Researcher: One site on the ribonuclease P protein component features a phenylalanine on a helix, alongside strands bearing leucines and a lysine. The binder is a nanobody, numbered sequentially rather than by an antibody scheme.

The target sequence is: MTEYCFPRHVRLLNAGDYQSVFNDTSSKVFAGEFLLLARKRDDDQTRLGLIVSKKTDKRAVGRNRIKRLVRDSFRHHKIPLSGLDIVFLARHGIKELENADLHNRLDKAWDQLAKKALKPTQNKKRDQSRQK

The starting nanobody is: EVQLVESGGGLVQAGGSLGLSCSASGLTDDTLSLGWYRQAPGKQREFVARIFIFGIISYADTVKGRFTISRDNAKNTVYLQMNSLKPEDTAVYYCSSEDVRDKWYWGQGTLVTVSS

Co-folded model of the target and the binder:
Amino acid sequence: MTEYCFPRHVRLLNAGDYQSVFNDTSSKVFAGEFLLLARKRDDDQTRLGLIVSKKTDKRAVGRNRIKRLVRDSFRHHKIPLSGLDIVFLARHGIKELENADLHNRLDKAWDQLAKKALKPTQNKKRDQSRQK
Amino acid sequence: EVQLVESGGGLVQAGGSLGLSCSASGLTDDTLSLGWYRQAPGKQREFVARIFIFGIISYADTVKGRFTISRDNAKNTVYLQMNSLKPEDTAVYYCSSEDVRDKWYWGQGTLVTVSS
Repeated sequence: MTEYCFPRHVRLLNAGDYQSVFNDTSSKVFAGEFLLLARKRDDDQTRLGLIVSKKTDKRAVGRNRIKRLVRDSFRHHKIPLSGLDIVFLARHGIKELENADLHNRLDKAWDQLAKKALKPTQNKKRDQSRQK
Repeated sequence: EVQLVESGGGLVQAGGSLGLSCSASGLTDDTLSLGWYRQAPGKQREFVARIFIFGIISYADTVKGRFTISRDNAKNTVYLQMNSLKPEDTAVYYCSSEDVRDKWYWGQGTLVTVSS
């Protein structure tokens, strides 16, 4: 079920994919218990990578719950997020959120990320003159 | 709050090696990355290397293959191993920290001089 709803072509697949988002972040949404980072792509594809560590939730079932909720929410927002490689980073406290609360928070965060991605922004980490 | 203290700078001959360390205190769950920047005389500060909290590493093209960044989480210390040093690597090296809200923290810097 989950694999058919989240196919390989919408996933960040390797360390290099994640590294390019962190190294060339064009937009970022801080939502307390999670962080979204996005890199602009040269095409209209959208991909998502998830970082949910044992520090977030020791239990595999808890981490899988978070991943499922994020993937389900993402599936309904791919068109507004067109042209982005996105990393979802779980933070402390996210396991305490009820499913509906996390889902609502994610829906708002995708919208914020899409709006920020439309603005002209340079990645401050690409050029020493833009470091600050 | 967040404090970064560099050590290990000095004078070294071209082709030599030098290790820098940065002791970090006051880091929180908001910390996203630790890294190194450098500033040569008369130039702007430039990125050298960065390690993100989940082990994702990035290097400037000018140091790839010669420099290695690593982190000791138990000691809250980040290291920069610099090999095959060139006179162009002469600079003040700054430890840096970035948090999830785009706030940046800097150390006082340590001078590295590479003689020909």

Modeller: That is the target's Phe22. All structures and binding effects here are predictions, with no measurements behind them. Initially, the nanobody's CDR2 loop covers Phe22, CDR1 meets the target's Arg91, and CDR3 reaches its Lys28, Phe30 and Leu35.

Researcher: What does Asp102Arg do in CDR3?

Modeller: Predicted binding is much weaker, so the starting design remains the incumbent. Asp102 forms a salt bridge with the target's Lys28, whereas the mutant cannot be placed reliably. Putting a positive charge beside that lysine plausibly turns attraction into repulsion.

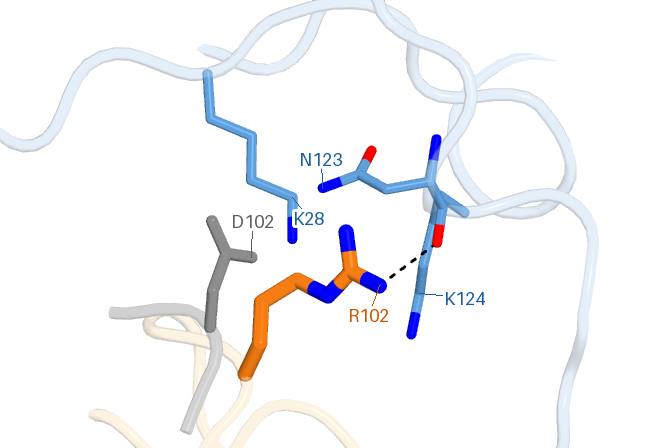
Asp102Arg, with the old side chain in gray, the new one in orange, and target residues Lys28, Asn123 and Lys124 in blue. Here and below, any dashes link polar atoms that lie close in one sampled model; the text goes by what most predictions agree on, which may be fewer bonds.

Researcher: And Leu32Tyr, in CDR1?

Modeller: This mutant scores above the start and becomes the incumbent. Leucine only grazes the target's Phe22, Lys28, Leu35 and Leu89. Tyrosine rests against Phe22, Lys28, Leu35 and Leu37, so its larger ring appears to fill the space between helix and strands.

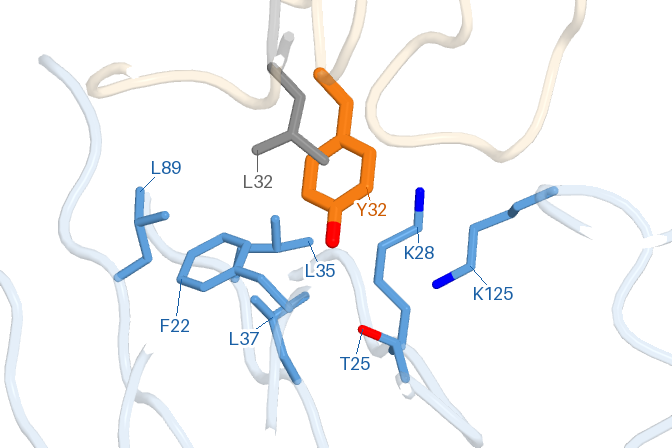
Leu32Tyr among target residues including Phe22, Lys28, Leu35 and Leu37.

Researcher: How does Ser58Lys fare in CDR2?

Modeller: Predicted binding is essentially unchanged, and serine stays. In the incumbent it hardly reaches the target's Asn23, while lysine lies along that residue and hydrogen-bonds to its backbone. The cost of ordering a flexible side chain may cancel the gain.

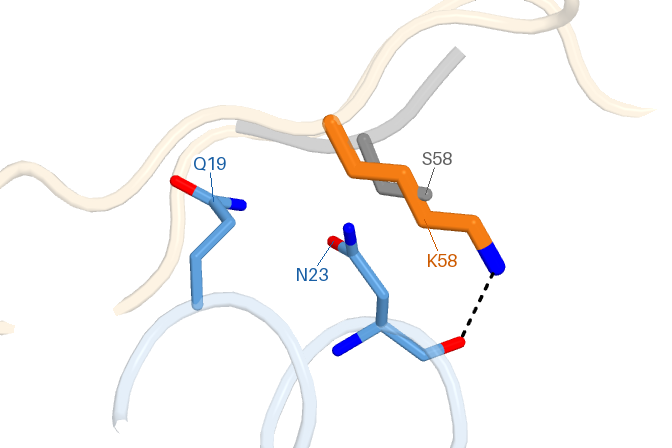
Ser58Lys with the target's Gln19 and Asn23.

Researcher: What about Phe52Gly in the same loop?

Modeller: The calculation strongly disfavors it, so Phe52 is retained. Its ring sits against the target's Phe22, and with glycine no dependable binding pose emerges. Losing that aromatic contact is the likely cause, though glycine may also loosen the loop.

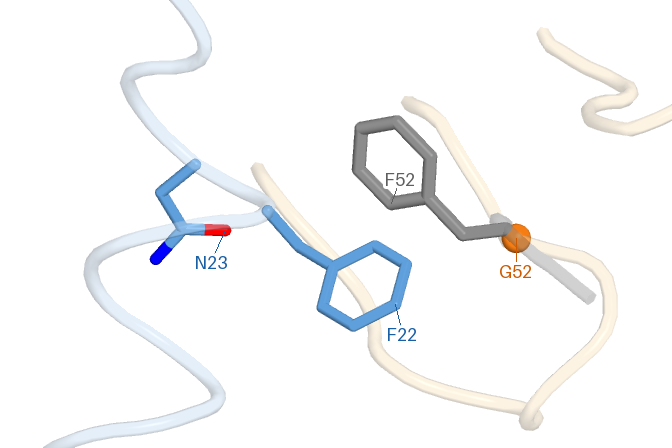
Phe52Gly laid onto the earlier design's pose, with the target's Phe22 and Asn23.

Researcher: Suppose Asp30Asn in CDR1 and Asp102Ser in CDR3 come together?

Modeller: The predicted effect is positive, and both carry forward. Each salt bridge becomes a hydrogen bond to the same target residue: Asn30 with Arg91, and Ser102 with Lys28. The pose also shifts. Neutral polar groups may be cheaper to strip of water, but neither substitution can be credited alone.

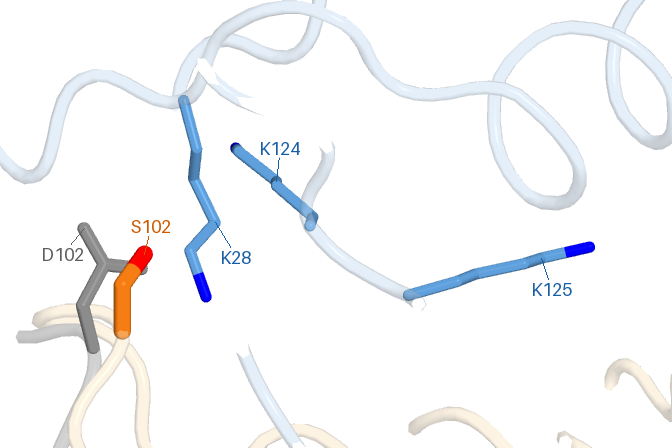
Asp102Ser with the target's Lys28, Lys124 and Lys125.

Researcher: Back in CDR2, what follows from Phe54Ile?

Modeller: The mutant is more likely to bind, by the model, and takes over as incumbent. Phenylalanine contacts the target's Ile51 and Leu89. Isoleucine keeps Leu89 and trades Ile51 for Phe22, suggesting that a compact, branched side chain fits better beside the helix.

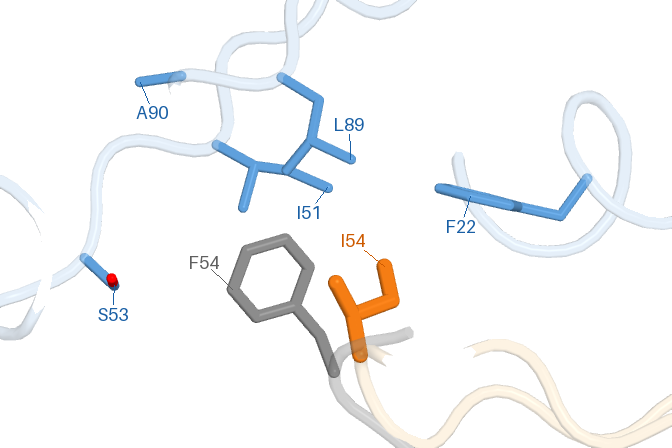
Phe54Ile with target residues including Phe22, Ile51 and Leu89.

Researcher: How does Phe52Leu compare?

Modeller: It scores far below the incumbent and is dropped. Leucine still touches the target's Phe22, and the binder's Arg50 gains a hydrogen bond to that residue's backbone, so the contacts alone don't explain the loss. Perhaps an aliphatic side chain cannot reproduce the fit between two rings.

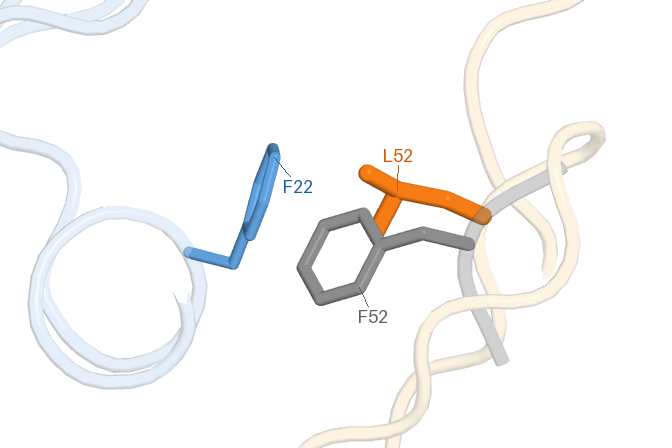
Phe52Leu beside the target's Phe22.

Researcher: What happens with Asp29Tyr in CDR1 plus Ser58Tyr in CDR2?

Modeller: The predicted effect is strongly negative, and neither is kept. Tyr29 preserves the backbone hydrogen bond to the target's Arg91 and adds packing there. Tyr58 leans on the target's Asn23 but loses the hydrogen bond serine makes in the incumbent. The pose moves, and the binder's Ile56 picks up the target's Gln19. Bulky rings may displace the interface, although the blame cannot be divided between them.

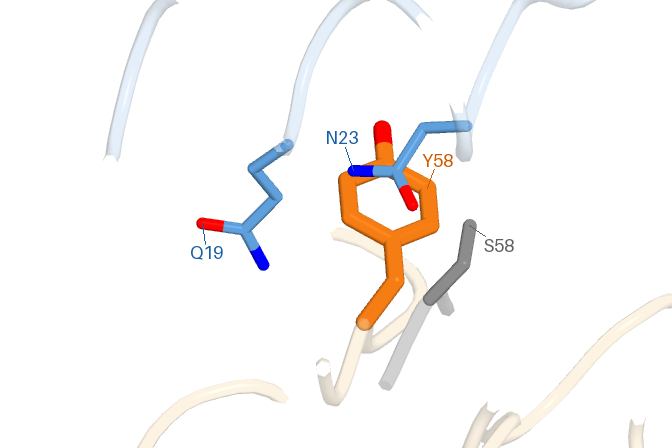
Ser58Tyr with the target's Gln19 and Asn23.

Researcher: And Asp99Ala, in CDR3?

Modeller: By the model, this mutant is much less likely to bind, so aspartate stays. Asp99 hydrogen-bonds through its backbone to the target's Lys28, and the mutant has no trustworthy pose. Alanine has the same backbone groups, so that contact doesn't explain the result. The aspartate side chain might shape the loop or complement the target's positive charge.

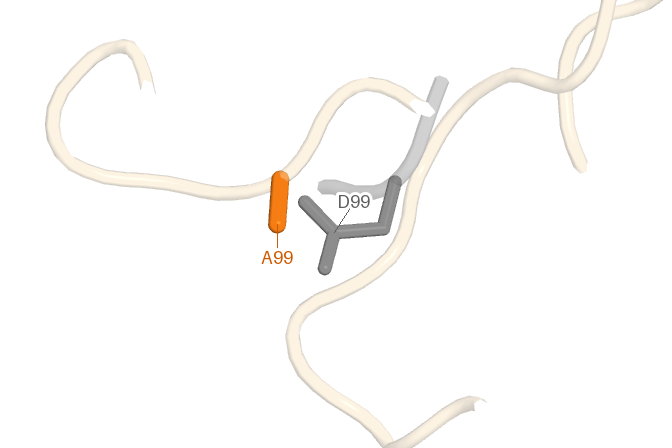
Asp99Ala, with no target residue close enough to be drawn.

Researcher: What does Ile56Leu do in CDR2?

Modeller: Predicted binding is stronger, making this the incumbent. Both side chains lie against the target's Phe22, so no new partner accounts for the gain. Moving the branch point away from the backbone may allow a more comfortable fit.

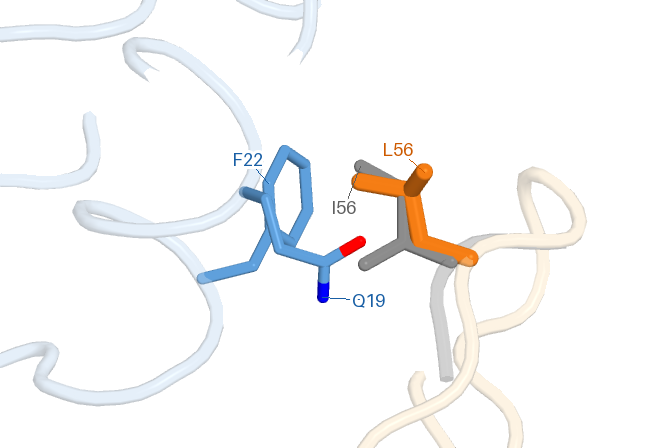
Ile56Leu with the target's Gln19 and Phe22.

Researcher: And Leu56Phe at that same position?

Modeller: It scores about level with the incumbent, which keeps leucine. Phenylalanine extends the contact from the target's Phe22 to Tyr18 and Gln19, while the binder's Val100 gains contact with the target's Arg91. Touching more of the target brings no clear predicted benefit here.

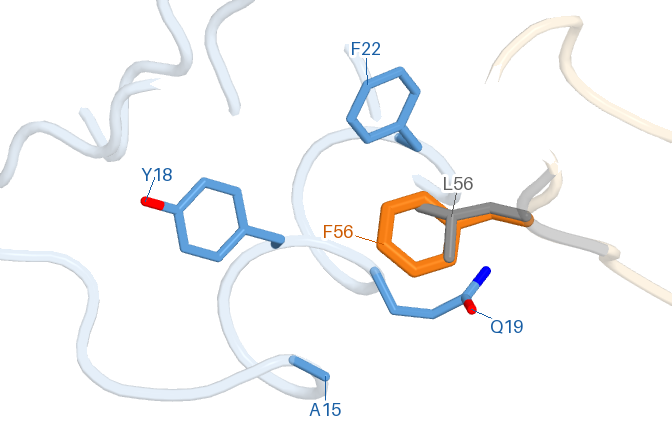
Leu56Phe with the target's Ala15, Tyr18, Gln19 and Phe22.

Researcher: How about Ser58Gln?

Modeller: The predicted effect is neutral, and serine remains. Its hydrogen bond to the target's Asn23 gives way to glutamine's packing there and a bond to that residue's backbone. Elsewhere, the binder's Trp104 loses contact with the target's Gln128. As with lysine, a longer polar side chain seems tolerated without helping.

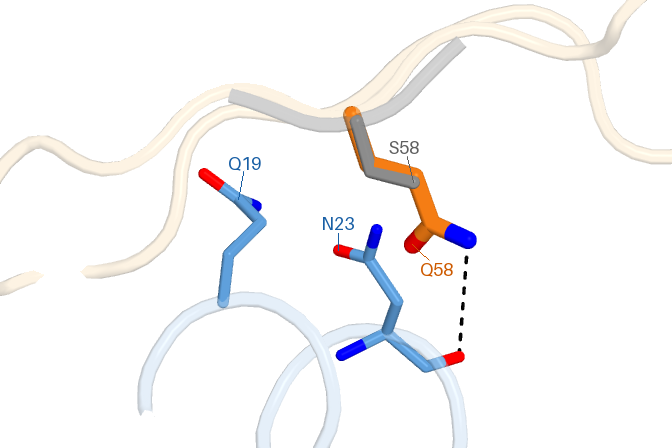
Ser58Gln with the target's Gln19 and Asn23.

Researcher: What comes of Asp99Val in CDR3?

Modeller: It is heavily disfavored by the calculation and set aside. The incumbent has the backbone hydrogen bond to the target's Lys28, but this mutant's placement is uncertain. Valine and alanine both remove the carboxylate, which suggests that its charge or its support of the loop matters.

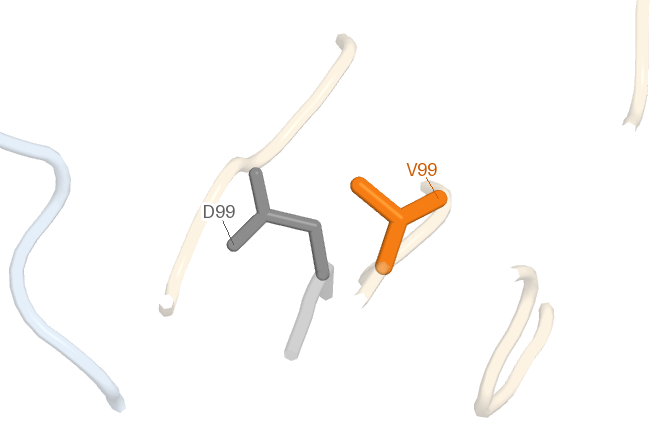
Asp99Val, with no target residue near enough to show.

Researcher: And Phe52Gln in CDR2?

Modeller: Predicted binding is far weaker, leaving the incumbent in place. Glutamine maintains contact with the target's Phe22 and adds a hydrogen bond to its backbone. The binder's Ile53 gains packing with the target's Leu89, and its Ser102 gains a hydrogen bond to Lys28, but its Ile57 loses a backbone bond to the target's Gln19. The additions apparently cannot make up for the missing ring.

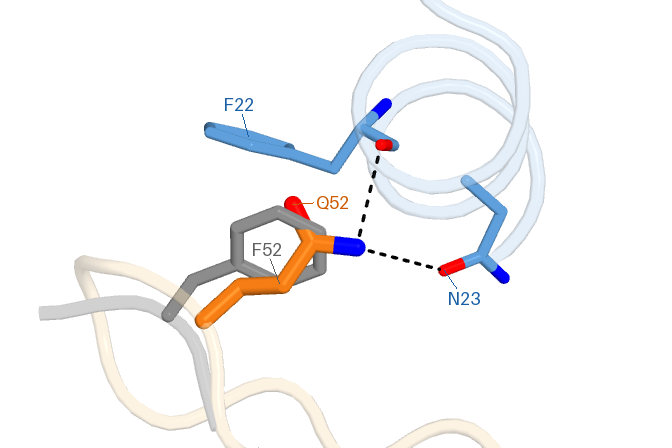
Phe52Gln with the target's Phe22 and Asn23.

Researcher: What is the effect of Tyr32Asn in CDR1?

Modeller: The mutant scores far below the incumbent, so tyrosine is kept. Where the ring spans the target's Phe22, Lys28, Leu35 and Leu37, asparagine merely brushes Lys28 and Leu35. The pose changes, the binder's Asp29 loses its backbone bond to the target's Arg91, and its Trp104 leaves the target's Gln128. Tyrosine's bulk probably helps seat the whole nanobody.

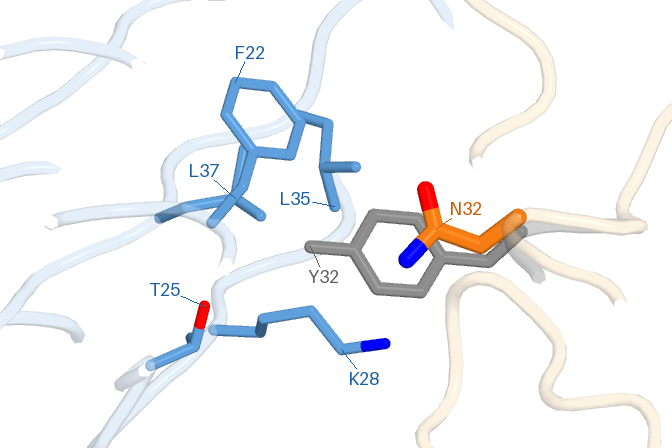
Tyr32Asn with the target's Phe22, Thr25, Lys28, Leu35 and Leu37.

Researcher: Which design is best overall?

Modeller: The one combining Asp30Asn, Leu32Tyr, Phe54Ile, Ile56Leu and Asp102Ser. Its predicted binding is much stronger than the starting design's, and its interface is modelled with confidence.

Its sequence is: EVQLVESGGGLVQAGGSLGLSCSASGLTDNTYSLGWYRQAPGKQREFVARIFIIGLISYADTVKGRFTISRDNAKNTVYLQMNSLKPEDTAVYYCSSEDVRSKWYWGQGTLVTVSS

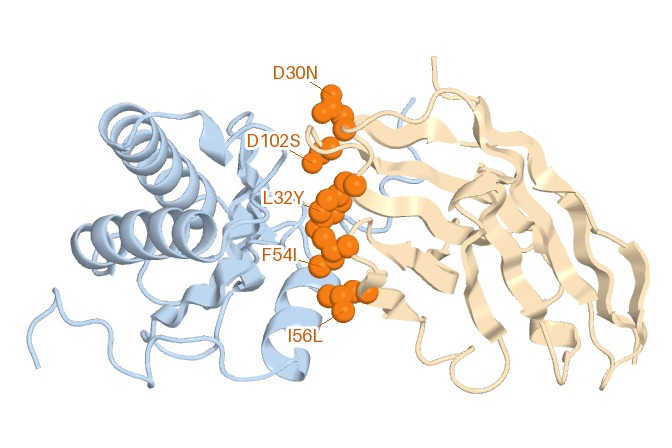
The whole final complex, with the target in pale blue, the binder in pale orange and the side chains that differ from the start as orange spheres.

Researcher: So what does this target want from a binder?

Modeller: The predictions favor a closely fitted hydrophobic cluster around the target's Phe22. On the binder, that means phenylalanine at 52, tyrosine at 32 reaching across to the strands, isoleucine at 54, and leucine or phenylalanine at 56.

Around that cluster, they favor polar partners for the target's Lys28 and Arg91. The binder retains Asp99 and the Glu98 salt bridge to Lys28, while neutral Asn30 and Ser102 are preferred as a pair. Serine suffices at 58. The binder's Val100 and Arg101 cover the target's Phe30, though they, like Glu98, are untested by substitution.

The calculations argue against removing the ring at 32 or 52, replacing Asp99 with a small nonpolar residue, putting arginine at 102, or introducing tyrosines at 29 and 58 together. They appear to reward side chains that fit, and extra contacts alone do not ensure stronger predicted binding.